The target is an NAD(P)H-binding protein from Ligilactobacillus salivarius, possibly a single domain of it.

Target sequence: MRKQIRKADVDAVYLNSMSSPADTASVVQALEKAGVKRLLGATIAGVEDEVPYELATWTKNSLPASYIKGEYDSAKIVRDSNLDYTLLRLTWLFNDESDREYELVPSGVEFADAEVSRQAVTQAILDILNGEESEYVRKSFGLGKPNTHYGKPSFY

Starting binder sequence: MKKKKIIMLSALAGLSIKDLGKQLVKVMDDKGKPYTVSPESEEELEKAKKEELLSFKFSGVDTEIFELSDDSIAVKVKLPDGESAVNKYKKN

Predicted structure:
Amino acid sequence: MRKQIRKADVDAVYLNSMSSPADTASVVQALEKAGVKRLLGATIAGVEDEVPYELATWTKNSLPASYIKGEYDSAKIVRDSNLDYTLLRLTWLFNDESDREYELVPSGVEFADAEVSRQAVTQAILDILNGEESEYVRKSFGLGKPNTHYGKPSFY
Amino acid sequence: MKKKKIIMLSALAGLSIKDLGKQLVKVMDDKGKPYTVSPESEEELEKAKKEELLSFKFSGVDTEIFELSDDSIAVKVKLPDGESAVNKYKKN
């Protein structure tokens, strides 16, 4: 007889850091155990090798290799889970209270956006969670500001 | 339609034990409006807890999330040295 899975009164979890595979695994395992299916994971642009050379090189020169590897490993942990996940491959973040402009770039498409506001990321999360699940579940999207195809973020 | 609770987990550094749980865990509704957070004692948690919702380790901190009898959320965090704190989250 199948053990009854406890249903949690939590509709979704947003994981705002995926740099630690151990932390990612702990959260994924807890969600699976609790029967909480919906996970949004914030990872980095480039975990699917989808970023153009100049921006990808800037990123590799700006972040520790171990941090980048942790993001790759965490993305794999989430993809291999049974969760109704959405991975958001974030580009470089800035703060602008008036900027909520974003686009989602699916897997298999080059992701050339170099920046996006934290406020737009929050908006995207809400839009995804309130949107049609079949458009987002078990998928990965580059999340960036349209028309920012720079070789490095404009604010560095 | 069922109310949505969205839990946001953020890696943290340099916080006091009193503030650690509320910065590690944030709770919001489906419109992005945050729940009000206030300190809670372990004694009040034990009296009011209805159900454990989640239990995990994140950012070096053991985290347990409970539903309380008044339908609010409590989050207990525990550091490796045994220090702990509880915060209560209520929808406004």
């Amino acid at each position: 007889m199948r053990k009854q899975i406890r249903k949690a009164d939590v509709d979704a979890v947003y994981l705002n850091s995926m740099s630690s595979p151990a932390d990612t695994a702990s959260v994924v395992q807890a969600l699976e155990k609790a029967g909480v299916k919906r996970l949004l994971g914030a990872t980095i642009a480039g975990v699917e090798d989808e970023v153009p050379y100049e921006l990808a090189t800037w990123t590799k020169n700006s972040l520790p290799a171990s941090y980048i590897k942790g993001e790759y490993d965490s993305a794999k942990i989430v993809r291999d889970s049974n969760l109704d996940y959405t991975l958001l491959r974030l580009t470089w973040l800035f703060n602008d209270e008036s900027d909520r402009e974003y686009e989602l770039v699916p897997s298999g498409v080059e992701f050339a956006d170099a920046e996006v506001s934290r406020q737009a990321v929050t908006q995207a999360i809400l839009d995804i969670l309130n949107g049609e699940e079949s458009e987002y579940v078990r998928k990965s999207f580059g999340l960036g500001k349209p028309n920012t195809h720079y070789g490095k973020p404009s604010f560095y | 339609m069922k109310k949505k609770k969205i839990i946001m987990l953020s890696a943290l550094a340099g916080l006091s034990i009193k503030d650690l749980g509320k910065q590690l865990v944030k709770v919001m509704d489906d419109k992005g409006k945050p729940y009000t957070v206030s300190p809670e004692s372990e004694e009040e948690l034990e009296k009011a807890k209805k159900e454990e919702l989640l239990s995990f380790k994140f950012s070096g901190v053991d985290t347990e999330i409970f539903e309380l009898s008044d339908d609010s959320i409590a989050v207990k965090v525990k550091l490796p040295d045994g220090e702990s704190a509880v915060n209560k989250y209520k929808k406004n």

All structures and outcomes below are predictions from a structural model, plausible but untested by experiment.

## Step 1

Mutating binder lysine 5 to arginine and methionine 8 to isoleucine gives higher predicted affinity. Both lie in the binder's first strand, which pairs with a target strand. Position 5 trades a salt bridge with target Asp9 for packing and a salt bridge with Asp11. Ile8 packs on target Tyr14 as methionine did, and its branched side chain may better suit a strand. Either mutation could be responsible, and both enter the current lead.

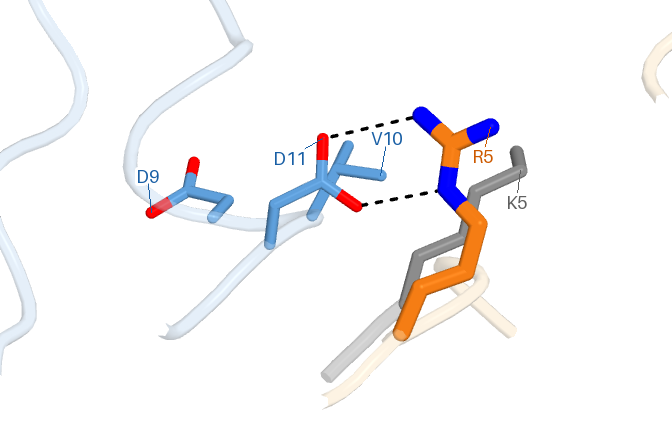
Lysine 5 to arginine beside target Asp9, Val10 and Asp11, with the old side chain gray, the new one orange and target residues blue. Throughout, dashed lines are the polar contacts of just the one model drawn; the text follows the consensus of the predictions, so the two can differ.

## Step 2

With lysine 2 to arginine, leucine 9 to isoleucine and glutamate 44 to aspartate, predicted binding is improved. Binder Lys2 only grazed target Asp9, whereas arginine packs against it and forms a salt bridge, a plausible source of the gain. Binder Ile9 retains leucine's hydrophobic contacts with target Val13, Leu15 and Val27, and helical position 44 stays off the interface. All three are carried forward.

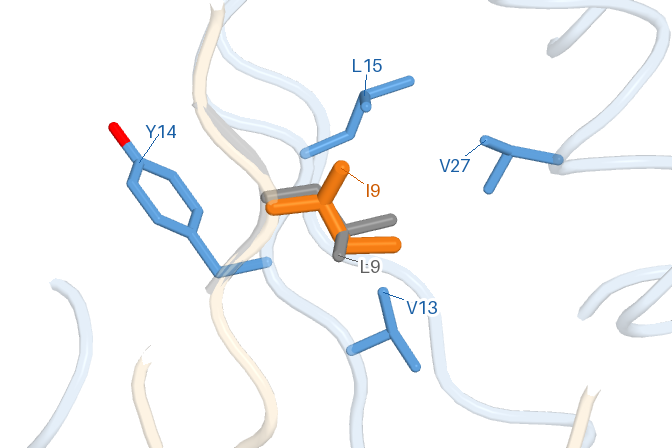
Leucine 9 to isoleucine among target Val13, Tyr14, Leu15 and Val27.

## Step 3

Arginine 5 to histidine, phenylalanine 58 to glutamate and serine 59 to tyrosine are strongly disfavored by the calculation, which finds no reliable binding arrangement. In the current lead, Arg5 pairs with target Asp11, Phe58 rests on Leu15, Asp23 and Val27, and Ser59 hydrogen-bonds to Asp23. Glutamate 58 would bring negative charge to a largely hydrophobic site beside an aspartate, though any of the three could be at fault.

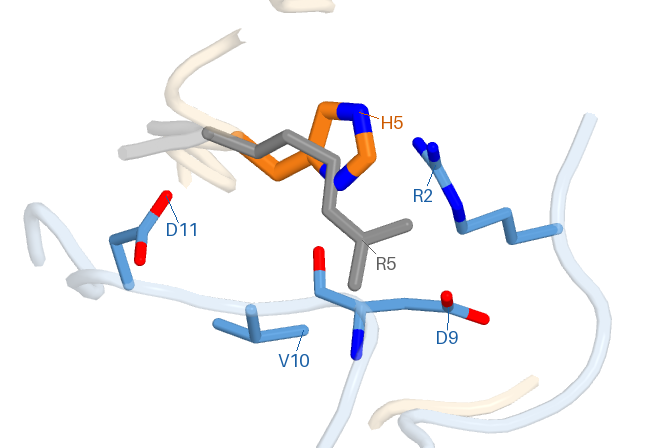
Arginine 5 to histidine near target Arg2, Asp9, Val10 and Asp11.

## Step 4

Predicted affinity is far lower with serine 55 to glutamate, phenylalanine 56 to tyrosine and serine 59 to proline, and the model cannot place the binder with confidence. Binder Ser55 only brushed target Ala30, but Phe56 packed on Val27, where a hydroxyl may fit poorly. Proline lacks both the hydroxyl and the backbone NH that serine can offer target Asp23.

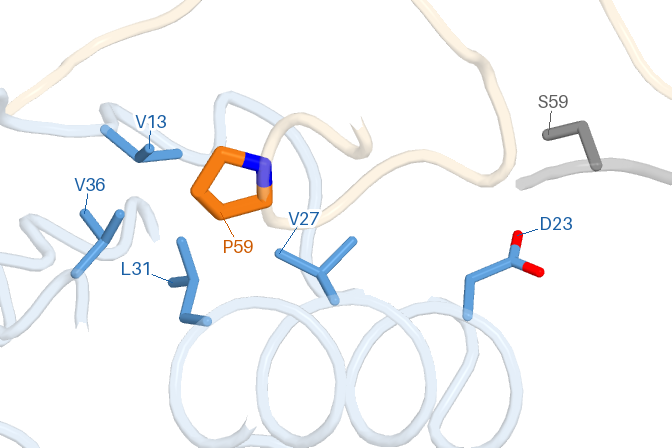
Serine 59 to proline, overlaid on the earlier pose, with target Asp23, Val27 and Leu31.

## Step 5

The variant with isoleucine 7 to alanine, lysine 31 to glutamate and phenylalanine 58 to leucine underperforms badly in silico. Binder Ala7 keeps the backbone bonds to target Ala12 and Tyr14 and packs on Val10, while position 31 still only skims Leu126. Binder Leu58 touches target Asp23 but loses Leu15 and Val27, suggesting that it underfills the ring's site.

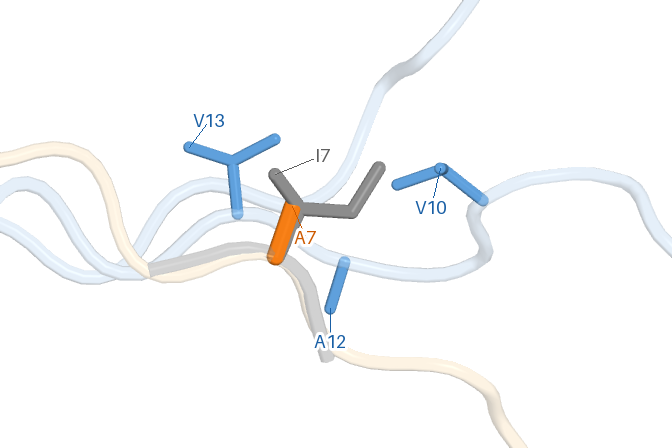
Isoleucine 7 to alanine beside target Val10, Ala12 and Val13.

## Step 6

Isoleucine 7 to serine, isoleucine 8 to valine and lysine 57 to arginine leave predicted binding greatly reduced. The contacts offer no explanation, since the three positions keep their respective target partners: Ala12 and Tyr14, Tyr14, and Ser26. Small, polar serine may support the binder's strand less well than isoleucine.

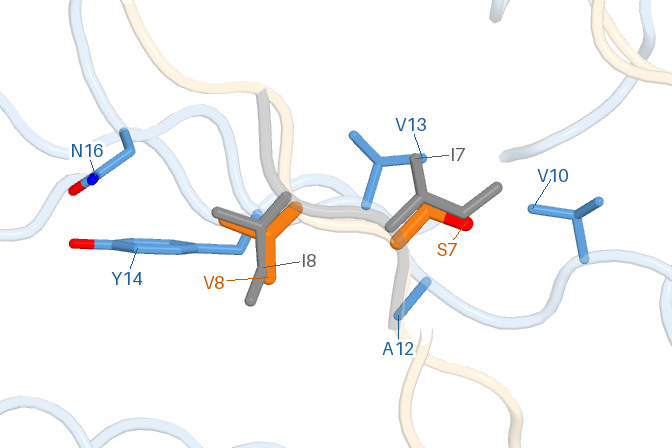
Isoleucine 7 to serine and isoleucine 8 to valine along target Val10, Ala12, Val13, Tyr14 and Asn16.

## Step 7

The calculation disfavors isoleucine 7 to valine, isoleucine 9 to leucine and phenylalanine 58 to tyrosine. Binder Val7 gains packing on target Val10, Leu9 keeps isoleucine's partners, and Tyr58 preserves the ring contacts while adding a hydrogen bond to the backbone of target Ser17. These contacts do not account for the loss, although partly burying a hydroxyl could cost more than its bond returns.

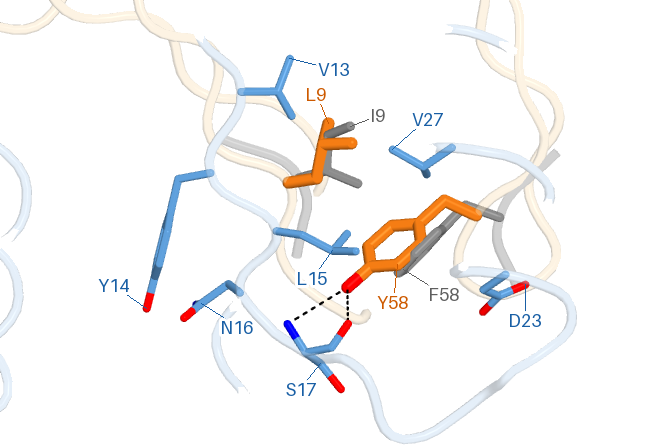
Isoleucine 9 to leucine and phenylalanine 58 to tyrosine near target Val13, Leu15, Ser17, Asp23 and Val27.

## Step 8

Leucine 12 to alanine, lysine 31 to glutamate and glutamate 67 to arginine together outperform the current lead in silico. Binder Glu67, in the fifth strand, had no stable contact; arginine packs on target Asp9 and forms a salt bridge, despite the nearby positive charge of target Arg6. Binder position 12 stays off the target and position 31 remains marginal. Elsewhere, binder Arg2 gains a salt bridge with target Asp11, Arg5 bonds to the Asp9 backbone, and Ile6 packs on Ala12, so the benefit may be distributed. All three mutations are retained.

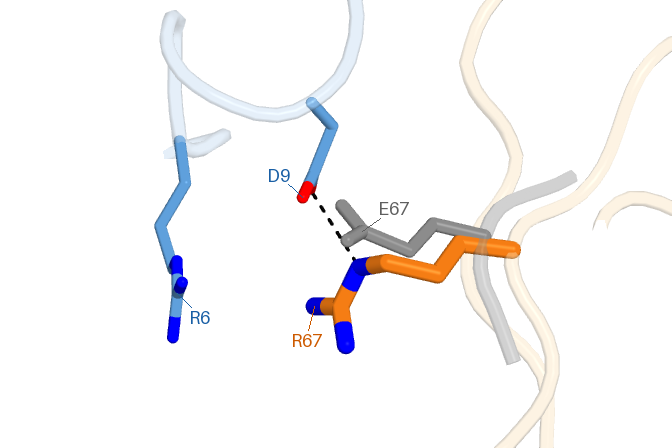
Glutamate 67 to arginine beside target Arg6 and Asp9.

## Step 9

Predicted affinity is much lower after leucine 24 to glycine, aspartate 30 to glutamate and phenylalanine 58 to leucine. Binder Leu58 again loses target Leu15 and Val27, and neighboring Phe56 also loses Val27. Binder position 30 keeps its backbone bond to target Asn130. Gly24 makes no lasting target contact but could destabilize the binder's first helix.

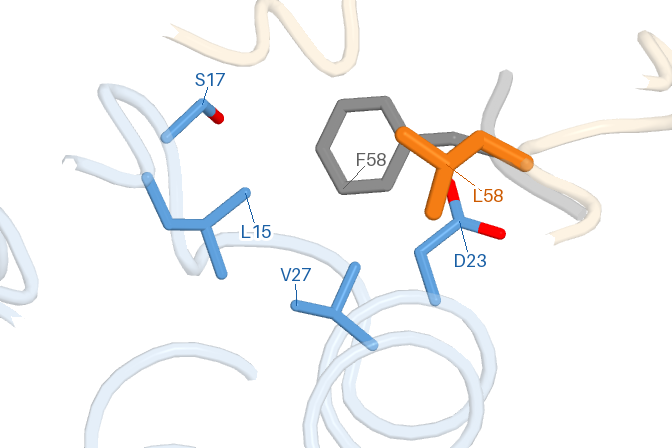
Phenylalanine 58 to leucine among target Leu15, Ser17, Asp23 and Val27.

## Step 10

Phenylalanine 66 to tyrosine, arginine 67 to glutamine and lysine 88 to arginine leave predicted binding essentially unchanged, and none is kept. Binder positions 66 and 88 lie off the interface. Gln67 still packs on target Asp9, giving up both the salt bridge and the repulsion from target Arg6. These effects may cancel, and positive charge at 67 appears dispensable.

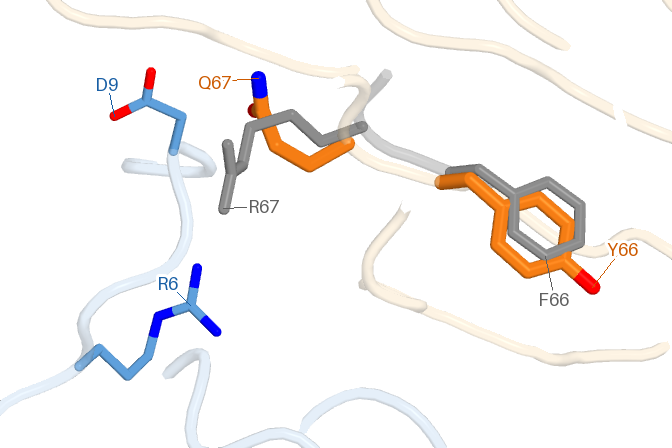
Arginine 67 to glutamine and phenylalanine 66 to tyrosine, with target Arg6 and Asp9.

## Step 11

Combining isoleucine 6 to valine, phenylalanine 56 to tyrosine and lysine 57 to isoleucine sharply reduces predicted binding, and no dependable complex emerges. Binder Ile6 packed on target Ala12 and Leu129, which shorter valine may struggle to reach; Lys57 bonded to Ser26 through its backbone. Tyr56, shared with step 4, again raises suspicion of a hydroxyl against target Val27 and Ala30.

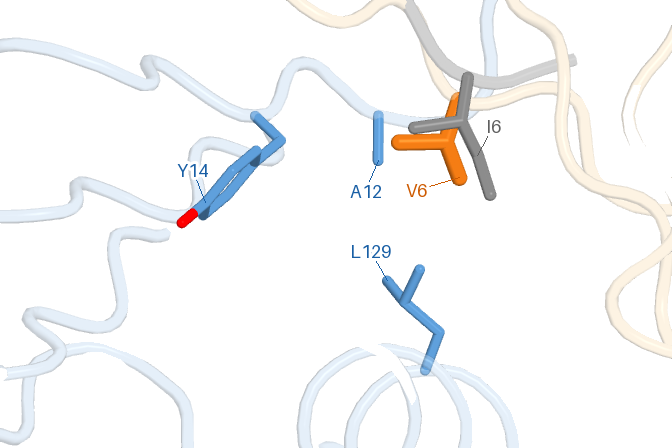
Isoleucine 6 to valine near target Ala12, Tyr14 and Leu129.

## Step 12

Aspartate 30 to valine, phenylalanine 56 to asparagine and arginine 67 to tyrosine are heavily disfavored by the calculation, with the binder's placement uncertain. The original residues contacted target Asn130, the Val27 and Ala30 patch, and Asp9, respectively. Replacing a hydrophobic ring with a small amide at 56 is a likely liability, though it is not tested alone.

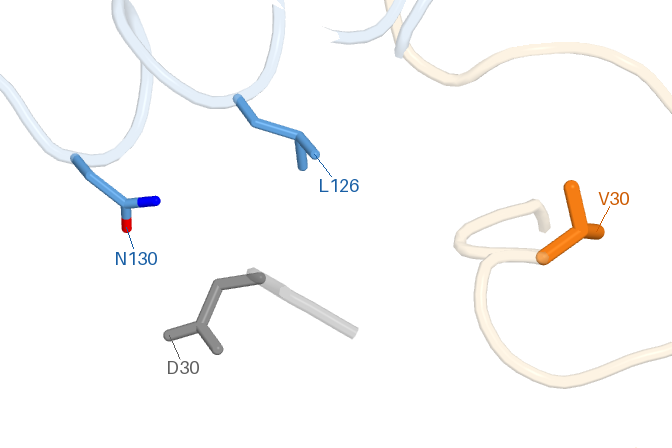
Aspartate 30 to valine, overlaid on the earlier pose, with target Leu126 and Asn130.

## Step 13

With lysine 18 to glutamate, glycine 60 to lysine and lysine 91 to leucine, the binder underperforms by a wide margin in silico. None of these positions previously held the target. Binder Lys60 now reaches target Asn16, Ala42, Leu90 and Leu93, but the pose shifts, and binder Arg5 and Ile6 lose their contacts with the target's Asp9 backbone and Ala12. The added bulk in this loop may displace the binder.

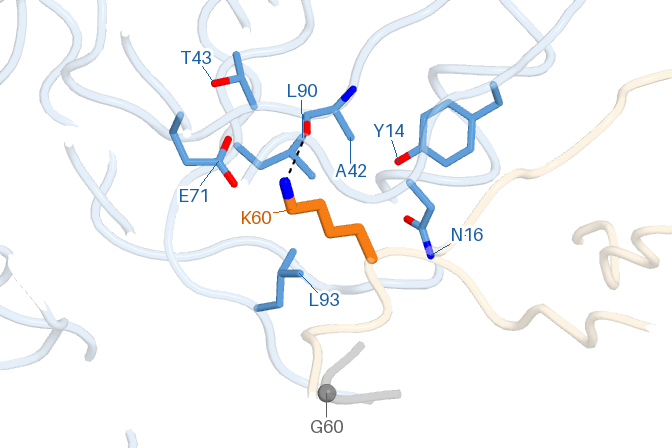
Glycine 60 to lysine, with the old binder overlaid on the new pose, near target Asn16, Ala42, Leu90 and Leu93.

## Step 14

Lysine 22 to alanine and lysine 91 to leucine make little difference to predicted affinity and are not adopted. Neither position engages the target before or after. The tolerance of Leu91 here points to position 18 or 60 as the cause in step 13.

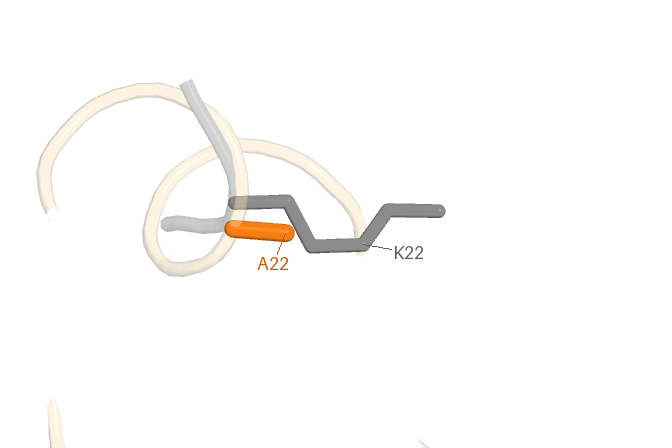
Lysine 22 to alanine, with no target residue close enough to draw.

## Step 15

Predicted binding is about the same with isoleucine 7 to valine and phenylalanine 56 to tryptophan, so the current lead stands. Binder Val7 preserves the backbone pairing and packing on target Val10, and Trp56 still covers Val27 and Ala30. Binder Leu54 gains target Val10 and Ala34 while Leu53 loses Val10. Position 56 thus seems to accept a larger hydrophobic ring, and Val7 is unlikely to explain step 7 by itself.

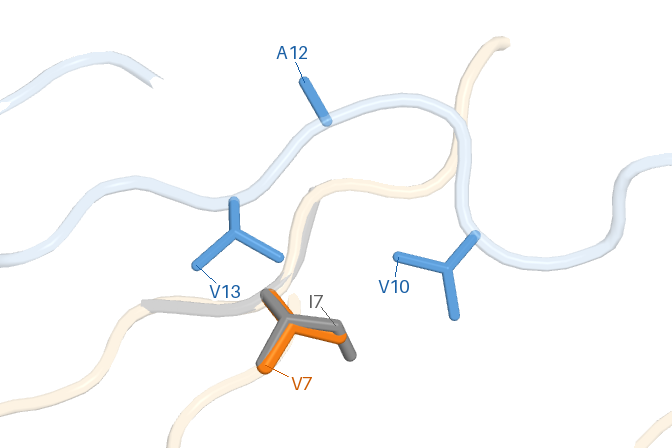
Isoleucine 7 to valine beside target Val10, Ala12 and Val13.

## Step 16

Lysine 4 to leucine, glutamate 52 to leucine and lysine 88 to arginine give much lower predicted affinity and no trustworthy pose. Binder Lys4 lay against target Asp11 and hydrogen-bonded to the Leu129 backbone, a bond leucine's side chain cannot make. Arg88 was tolerated in step 10, leaving this loss or the noncontacting position 52 as likelier causes.

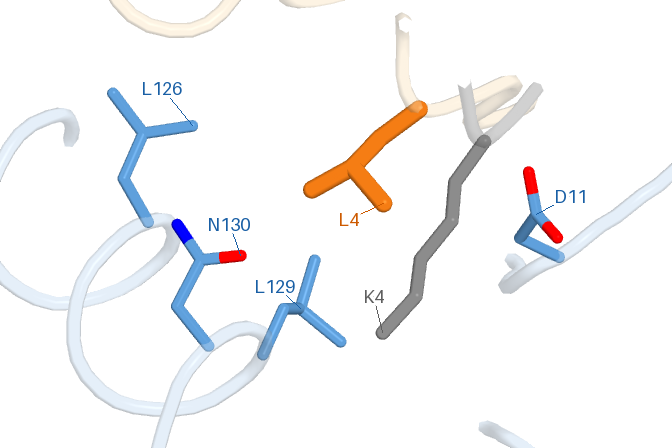
Lysine 4 to leucine near target Asp11, Leu126, Leu129 and Asn130.

## Step 17

Lysine 4 to histidine, lysine 57 to isoleucine and phenylalanine 58 to leucine fare far worse in silico, with no well-defined complex. Histidine may be too short to reach the backbone of target Leu129. Ile57 and Leu58 have both appeared in disfavored variants, so the contributions cannot be separated.

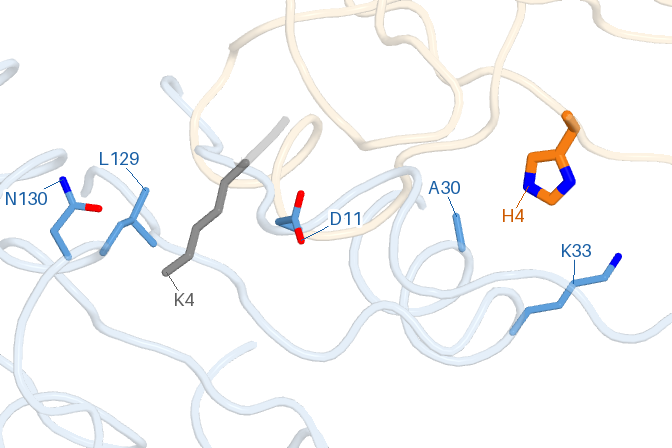
Lysine 4 to histidine, overlaid on the earlier pose, with target Asp11, Leu129 and Asn130.

## What the predictions favor

The best design is the lead from step 8, carrying the mutations of steps 1, 2 and 8. Its interface is confidently modelled, and its predicted binding is far better than that of the starting binder.

Final binder sequence: MRKKRIIIISAAAGLSIKDLGKQLVKVMDDEGKPYTVSPESEEDLEKAKKEELLSFKFSGVDTEIFRLSDDSIAVKVKLPDGESAVNKYKKN

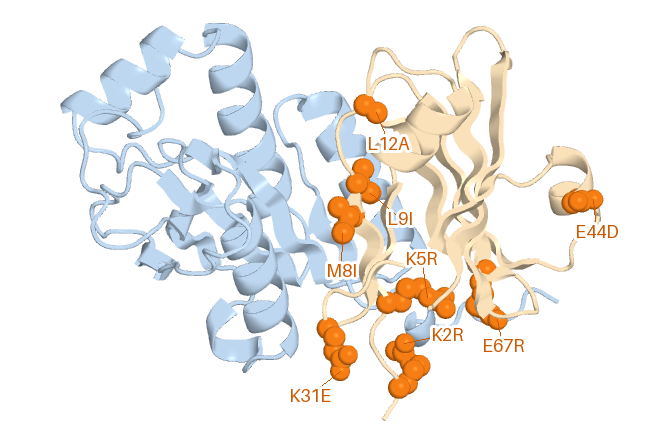
The final complex, with the target pale blue, the binder pale orange and side chains that differ from the start as orange spheres.

The predictions favor a binder strand that pairs with the target backbone from Asp11 to Asn16, with branched hydrophobic side chains at binder positions 6 to 9 covering target Val10, Ala12 to Leu15, Val27 and Leu129. Isoleucine serves at all four, and valine is tolerated at 7. A second binder strand meets the target helix around Val27, where the calculation prefers phenylalanine or tryptophan at 56 and phenylalanine at 58, supported by Leu54 against target Leu31 and Ser59 at target Asp23.

Near target Asp9 and Asp11, the favored binder has long basic residues at 2, 4 and 5, and arginine or glutamine at 67. The predictions argue against small residues at 7, tyrosine or asparagine at 56, leucine, glutamate or tyrosine at 58, bulk at 60, and replacing Lys4 or Ser59. Because every step combines mutations, these preferences for individual positions remain inferences.